Engineer: The target is 30S ribosomal protein S8 from a Saprospiraceae bacterium: MVKEKTKELYDKALKWIYRKKFYGVKAKIEPFEAPKTFQRKQDDSTIAPDITALRNERKSFFDIVLKKEARRRLAGKWRLMQELASRSGGKLYLFTPKGHHAFAERVVEKYGLEANIIRLF

The starting design is a 64-residue minibinder: MSKSKGKMTPAEKRAKEIKRLKDVISLLLENAEEYAENNKNPKDLKKFLLKSAKKVMKKLKKLQ

Folding the sequences together gives this model.
Amino acid sequence: MVKEKTKELYDKALKWIYRKKFYGVKAKIEPFEAPKTFQRKQDDSTIAPDITALRNERKSFFDIVLKKEARRRLAGKWRLMQELASRSGGKLYLFTPKGHHAFAERVVEKYGLEANIIRLF
Amino acid sequence: MSKSKGKMTPAEKRAKEIKRLKDVISLLLENAEEYAENNKNPKDLKKFLLKSAKKVMKKLKKLQ
């Protein structure tokens, strides 16, 4: 089971994104410009989407899903991304590697998220 | 009553939805206090997220 957001996973996600005619791509991987960050006030830590991109001038947010025990914090991140996307009519996309799809579905259902879940396998 | 574990009554479905909406509200309120956008007025994101939470609170009141 994949435990890290590898270059291979980013390459699969980006391939899907370009095929769907997104542009202006930012990603947390070289050679891309990194997406904008958001700071947590309590500990000055940052949170950023894995990828952002535009389609029809609408900004969408993308995360690569890996199972983790801190589901509430992850849901908080995804909810924030969902709300930010809604400002311009964009969407939240969740890319799931093999073994991670059911986890993403459970989190989306439990927290009432509006996300498109895309298998990367 | 153990035989109904996989199938919920209308009252059980309503109670589950109430709990789900409370969790959504809690999540939105936490995000409103925890995050700020870089290079933007920090109150703008907070106001936007609080507005979303108020919409969910209205839904919750209709179920109670």
């Amino acid at each position: 089971m994949v435990k890290e957001k590898t270059k291979e996973l980013y390459d699969k996600a980006l391939k899907w994104i370009y095929r769907k005619k997104f542009y202006g791509v930012k990603a947390k991987i070289e050679p891309f410009e990194a997406p904008k960050t958001f700071q947590r006030k309590q500990d000055d830590s940052t949170i950023a989407p894995d990828i952002t991109a535009l389609r029809n001038e609408r900004k969408s947010f993308f995360d690569i899903v890996l199972k983790k025990e801190a589901r509430r914090r992850l849901a908080g991140k995804w909810r924030l991304m969902q709300e930010l996307a809604s400002r311009s009519g964009g969407k939240l996309y969740l890319f799931t590697p093999k073994g991670h799809h059911a986890f993403a579905e459970r989190v989306v259902e439990k927290y009432g998220l509006e996300a498109n879940i895309i298998r990367l396998f | 009553m153990s035989k109904s574990k996989g199938k919920m009554t209308p009252a059980e479905k309503r109670a589950k939805e109430i709990k789900r909406l409370k969790d959504v509200i809690s999540l939105l309120l936490e995000n409103a206090e925890e995050y700020a956008e870089n290079n933007k007025n920090p109150k703008d994101l907070k106001k936007f997220l609080l507005k979303s939470a108020k919409k969910v609170m209205k839904k919750l009141k209709k179920l109670q």

How does it sit on the target?

Analyst: The binder has two helices joined by a loop, and the predictions give it no reliable placement on the target. Every structure and outcome here is computed, and none comes from an experiment.

Engineer: Is it a worse binder after E33D and L45K?

Analyst: Yes, it is predicted to bind worse. E33D shortens an acidic side chain in the binder's first helix, and L45K puts a positive charge in place of a hydrophobic side chain in the second. Neither design settles into a clear pose, so contacts cannot explain the drop. The starting design remains the parent, the best so far.

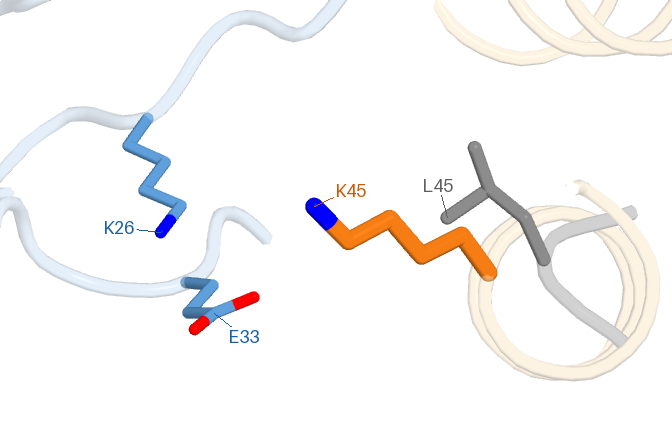
L45K near target K26 and E33, with the old binder laid onto the new pose, the old side chain in gray, the new one in orange and target residues in blue. The close-ups each come from a single predicted structure, whose polar contacts are dashed; the text goes by what most predictions agree on, which may be fewer bonds.

Engineer: Would L45W with L49K count as an affinity-maturing change?

Analyst: No, it erodes predicted affinity. Two leucines in the binder's second helix become a bulky aromatic and a lysine. The placement stays uncertain, leaving no structural explanation, and neither substitution is kept.

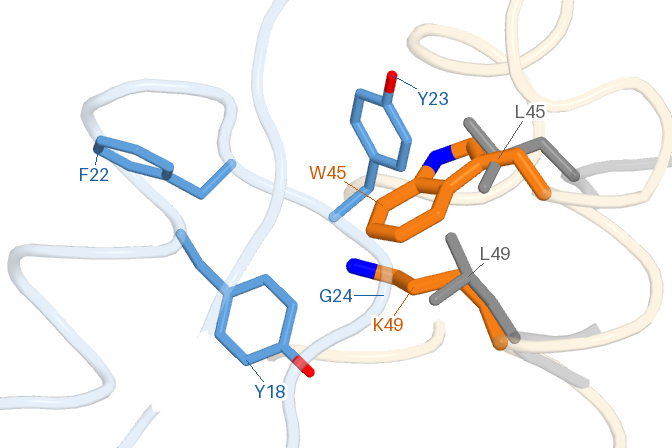
L45W and L49K near target Y18, F22, Y23 and G24, with the old binder laid onto the new pose.

Engineer: What is the effect of N31M and S52T?

Analyst: Predicted affinity decreases. The binder's first helix trades an amide for a flexible hydrophobic side chain, and its second gains a methyl group beside a hydroxyl. There are no trustworthy contacts to compare, and the parent stays.

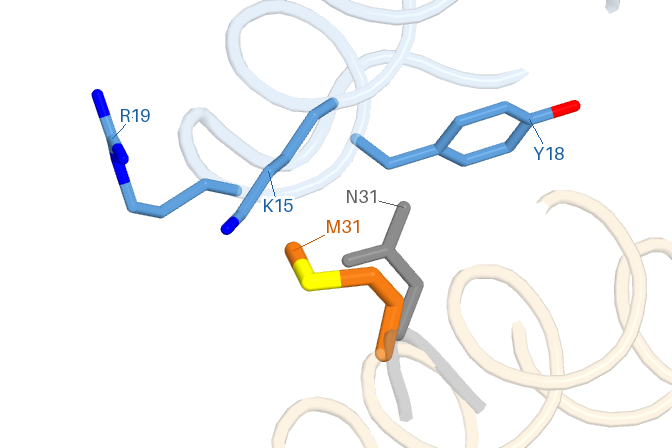
N31M near target K15, Y18 and R19, with the old binder laid onto the new pose.

Engineer: Does E33D with L45I bind worse than the parent?

Analyst: Yes, it is modelled as worse and is dropped. Isoleucine keeps binder position 45 hydrophobic but branches closer to the backbone, and the pose is still unresolved. Every replacement of binder L45 so far has lost, though always alongside another substitution.

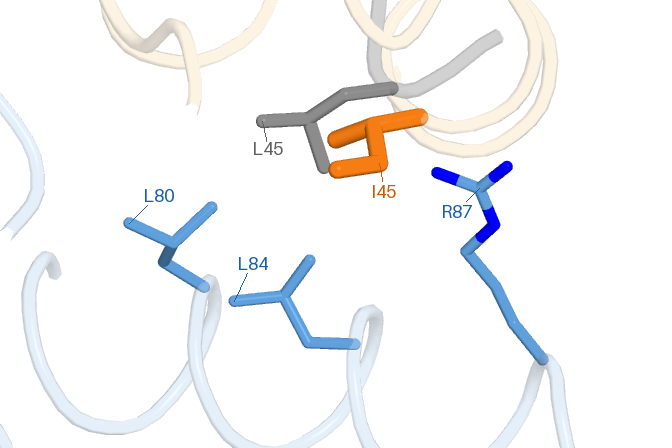
L45I near target L80, L84 and R87, with the old binder laid onto the new pose.

Engineer: Would D23N mature affinity?

Analyst: Yes, predicted affinity improves, and the binder now has a well-defined pose. Its N23, in the first helix, hydrogen-bonds to the backbone of target K110 and rests against target Y111. Asparagine is about the size of aspartate but is neutral and can donate a hydrogen bond, which probably suits that stretch of backbone. This variant becomes the parent.

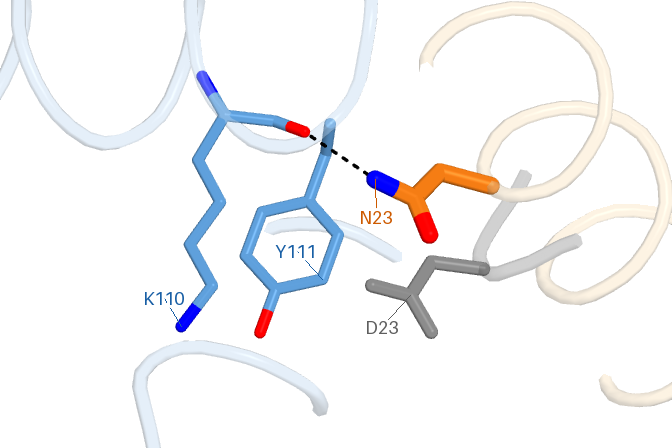
D23N with target K110 and Y111.

Engineer: How do L27V and E34T affect affinity?

Analyst: Predicted affinity increases greatly, and both first-helix substitutions are carried forward. Binder L27 lies against target R72, A75, R79 and Y111, and the smaller valine keeps all but A75. Binder E34 forms a salt bridge with target R40, whereas threonine simply packs against that arginine. The backbone hydrogen bond from this position to target K41 survives. Shorter side chains may let the helix seat more comfortably, but the gain cannot be assigned to either alone.

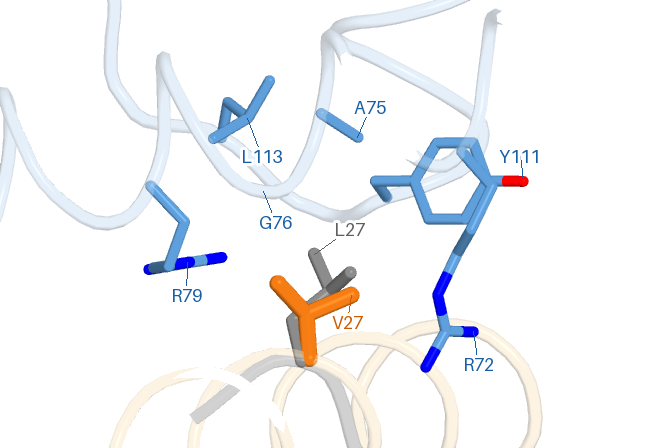
L27V among target R72, A75, R79 and Y111.

Engineer: Is the binder worse after R20K and Y35R?

Analyst: Yes, it is predicted to bind far worse, so the parent stands. In the parent, binder R20 in the first helix touches target G112, and binder Y35 in the loop nestles against target R40, I47 and L80. The variant has no dependable pose. Replacing the aromatic ring plausibly costs hydrophobic packing and puts a positive charge beside target R40, although R20K may contribute.

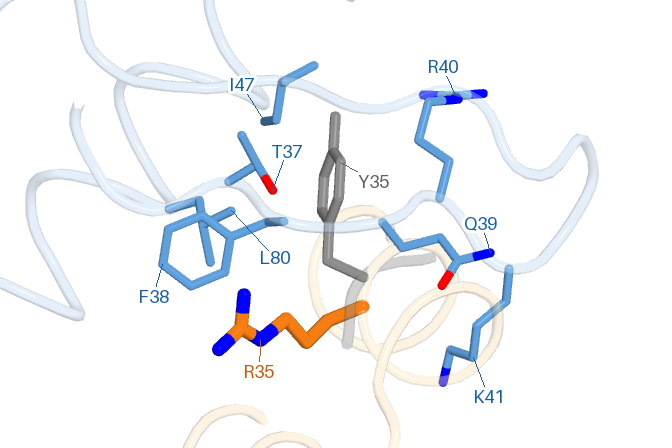
Y35R near target R40, I47 and L80, with the variant laid onto the parent's pose.

Engineer: Would S26D with A36Y be affinity-maturing?

Analyst: No, predicted affinity stays flat. Binder S26, in the first helix, hydrogen-bonds to target R72, while aspartate only grazes it despite their opposite charges. In the loop, binder Y36 keeps alanine's backbone hydrogen bond with target Q39 and adds packing against target Q39 and K41. Binder T34 also gains a hydrogen bond to target Q42. The gains and the loss may cancel, and neither substitution is adopted.

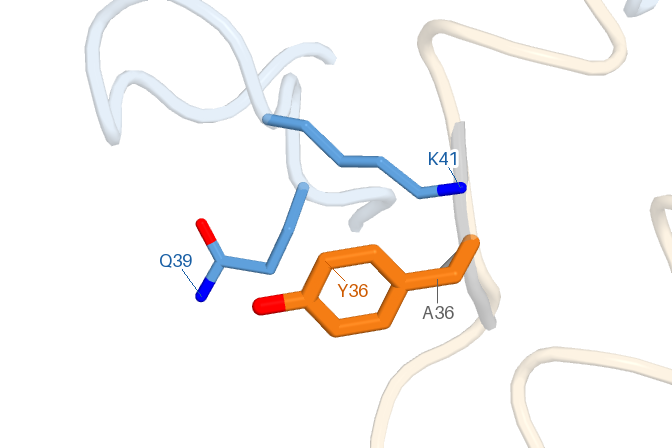
A36Y with target Q39 and K41.

Engineer: What do V27L and N31Y do?

Analyst: Computed affinity falls sharply. The restored binder L27 reaches target A75 again. Binder N31, also in the first helix, sits against target G76 and hydrogen-bonds to its backbone. Tyrosine still touches that glycine, but extends to target R40 and I47 and bonds to the backbone of target R73 instead.

The neighbours rearrange too. Binder Y35 loses target I47 and L80, and the backbone bond with target K41 passes from binder T34 to binder E33. Binder E30 gains a salt bridge with target R40, and binder T34 meets target L80. The new ring may be displacing binder Y35, though the leucine could share the blame. The parent is retained.

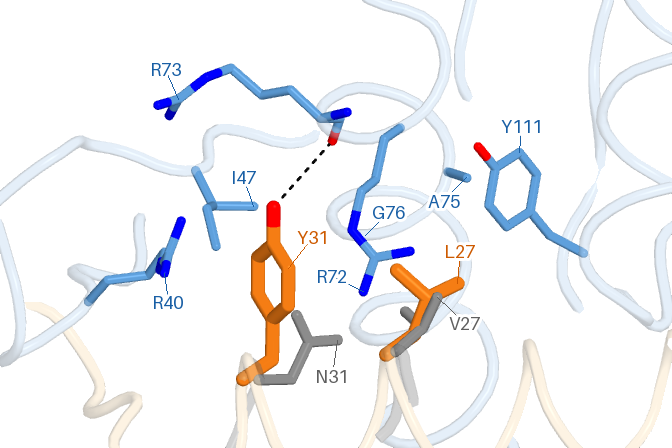
V27L and N31Y among target R40, I47, R73, A75 and G76.

Engineer: Does A36S make it a worse binder?

Analyst: No, it is expected to bind about the same, and alanine stays. Serine makes the same backbone hydrogen bond with target Q39. Alanine, serine and tyrosine all preserve that bond, suggesting that this loop position works mainly through its backbone.

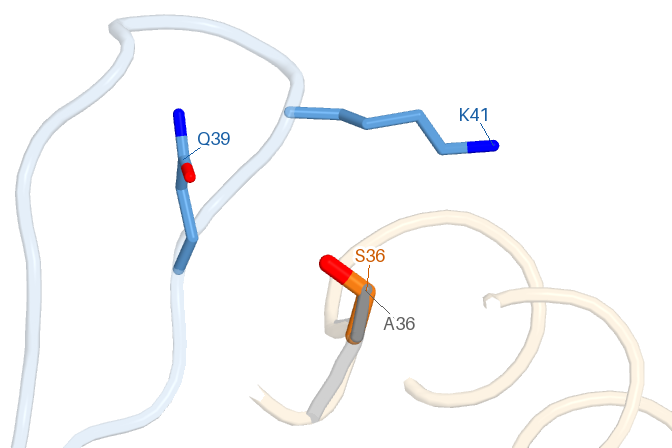
A36S with target Q39 and K41.

Engineer: Would E30I with L45I mature affinity?

Analyst: No, it severely erodes predicted affinity and is discarded. In the parent, binder E30 in the first helix forms a salt bridge with target R72, and binder L45 leans on target L80. The variant cannot be placed reliably. Isoleucine cannot supply the salt bridge, and its branching may fit poorly at binder position 45, so either substitution could be responsible.

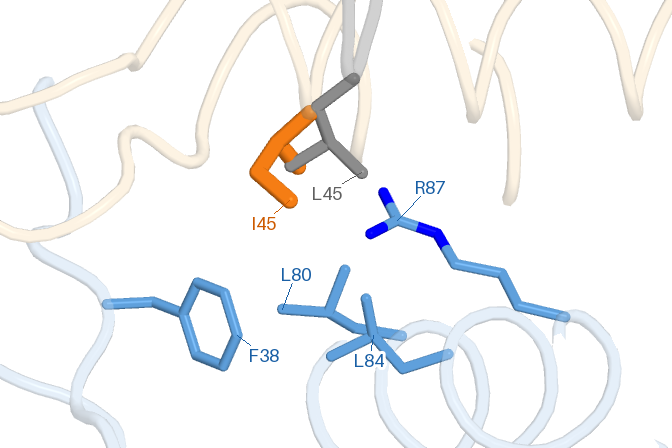
L45I near target F38, L80, L84 and R87.

Engineer: What is the effect of N31Q alone?

Analyst: Predicted affinity drops steeply, and the pose becomes uncertain. Glutamine offers the same amide as binder N31, one methylene farther out. Target G76 has no side chain and allows a close approach, so the likely requirement is a short residue that meets its backbone precisely. That also fits the loss in the variant with tyrosine here. Asparagine stays.

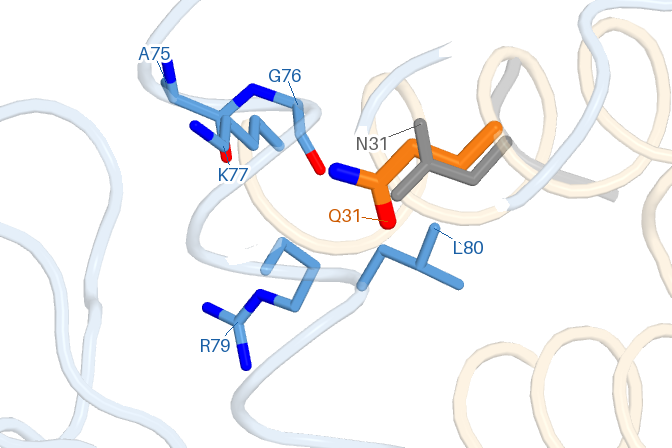
N31Q near target A75, G76, R79 and L80, with the variant laid onto the parent's pose.

Engineer: Is binding worse after E33I and E37N?

Analyst: Yes, far worse in the predictions, so neither is kept. Binder E33, in the first helix, only brushes target K41 and Q42, but binder E37 in the loop packs against target F38 and forms a salt bridge with target R87. The variant has no clear placement. Losing that charge pair is a plausible cause, though the substitutions are not separated, and both remove negative charge near a basic surface.

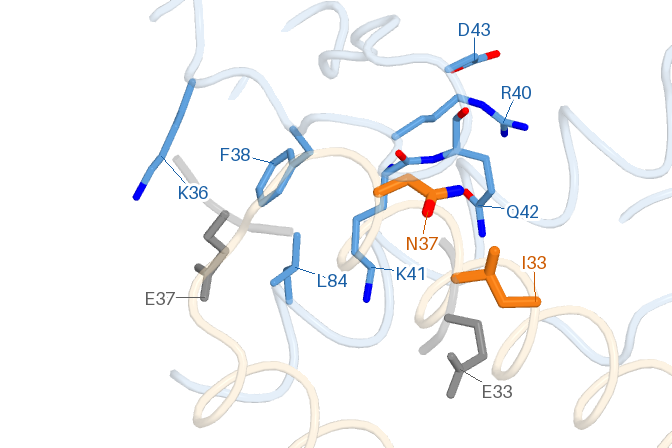
E37N and E33I near target K36, F38, K41 and Q42, with the variant laid onto the parent's pose.

Engineer: Would L28H with E30W be an affinity-maturing change?

Analyst: No, modelled affinity is much lower, and the parent is unchanged. Binder L28, in the first helix, lies along target R79 and E83, where a polar histidine ring may fit poorly. Tryptophan removes the charge that pairs with target R72. No reliable pose emerges. Both variants lacking binder E30 fare badly, which hints that its salt bridge matters, but neither isolates it.

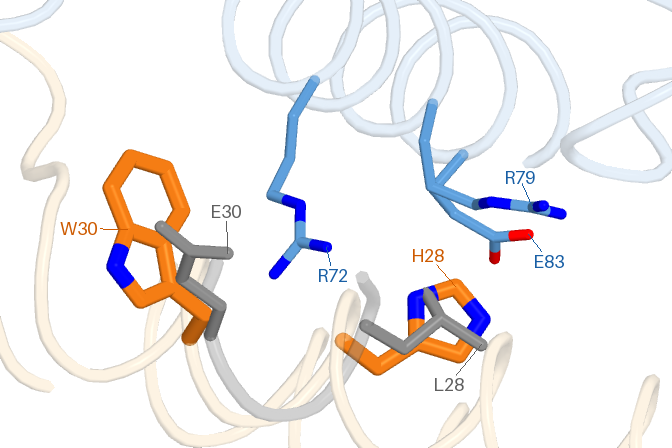
L28H and E30W near target R72, R79 and E83.

Engineer: How does affinity respond to V24A and N38P?

Analyst: It is predicted to increase, and this variant becomes the parent. Binder V24, in the first helix, packs against target R79 and G112, while alanine only skims target R79 and Y111. In the loop, binder N38 hydrogen-bonds to the backbone and side chain of target T37, and proline gives up those bonds to rest on target K36. Elsewhere, the backbone of binder S26 gains a hydrogen bond to target R72, and binder L49 reaches target L80. Proline may stiffen the loop and alanine may let the helices settle, but their shares are unknown.

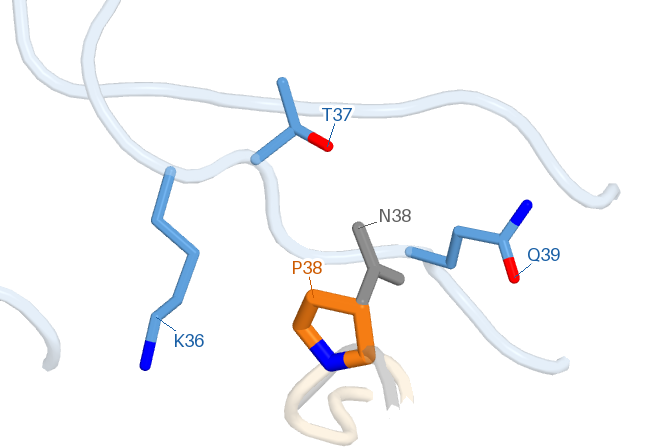
N38P with target K36, T37 and Q39.

Engineer: Does Y35F bind worse than this parent?

Analyst: No, predicted binding is about the same, and tyrosine is retained. In this parent, binder Y35 hydrogen-bonds to target R40. Phenylalanine loses that bond but keeps the packing against target R40, I47 and L80, so the ring appears to matter more than the hydroxyl.

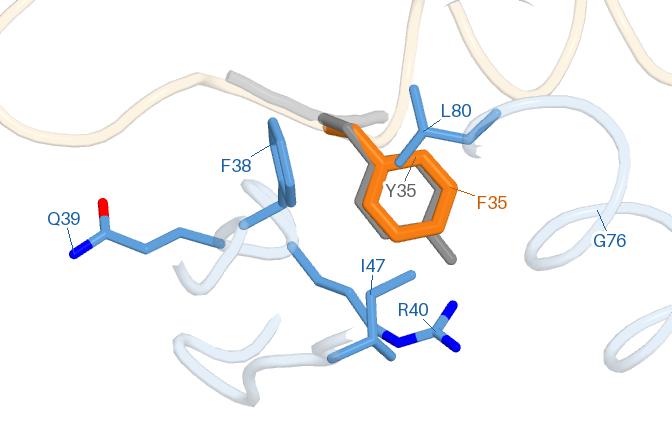
Y35F among target R40, I47 and L80.

Engineer: Which design is best overall?

Analyst: The one carrying D23N, V24A, L27V, E34T and N38P. It has a confidently modelled interface and is predicted to bind far better than the start. Its sequence is: MSKSKGKMTPAEKRAKEIKRLKNAISVLLENAETYAEPNKNPKDLKKFLLKSAKKVMKKLKKLQ

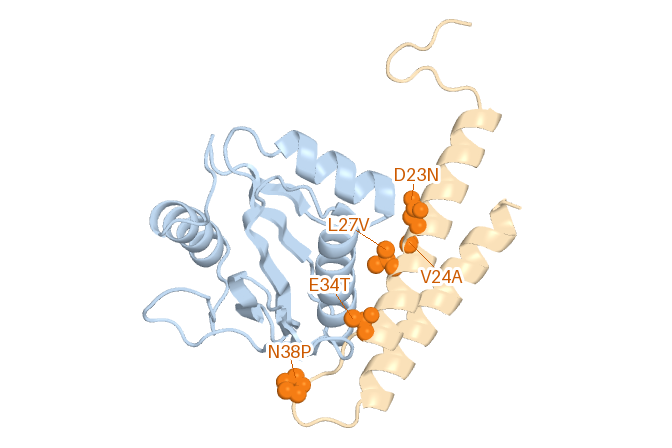
The whole final complex, with the target in pale blue, the binder in pale orange and side chains that differ from the start as orange spheres.

Engineer: What does this target want from a binder?

Analyst: The predictions favor compact side chains along the binder's first helix. The clearest cases are asparagines at binder positions 23 and 31, which bond to the backbone of target K110 and G76. Binder V27 with T34, and A24 with the loop's P38, are favored as pairs.

Binder positions 34 and 36 pair backbone to backbone with target K41 and Q39. Between them, tyrosine or phenylalanine covers target R40, I47 and L80. From the second helix, binder L45 and L49 add hydrophobic packing against target L80, binder F48 lies against target E83 and R87, and binder S52 hydrogen-bonds to target E83. Acidic side chains appear to suit the surrounding basic residues, with binder E30 meeting target R72 and binder E37 meeting target K36 and R87.

The predictions argue against lengthening binder residue 31 or having aspartate at 23. With less certainty, because the substitutions come in pairs, they also disfavor arginine at binder position 35, replacing binder L28 or L45, and removing the charge from binder E30 or E37.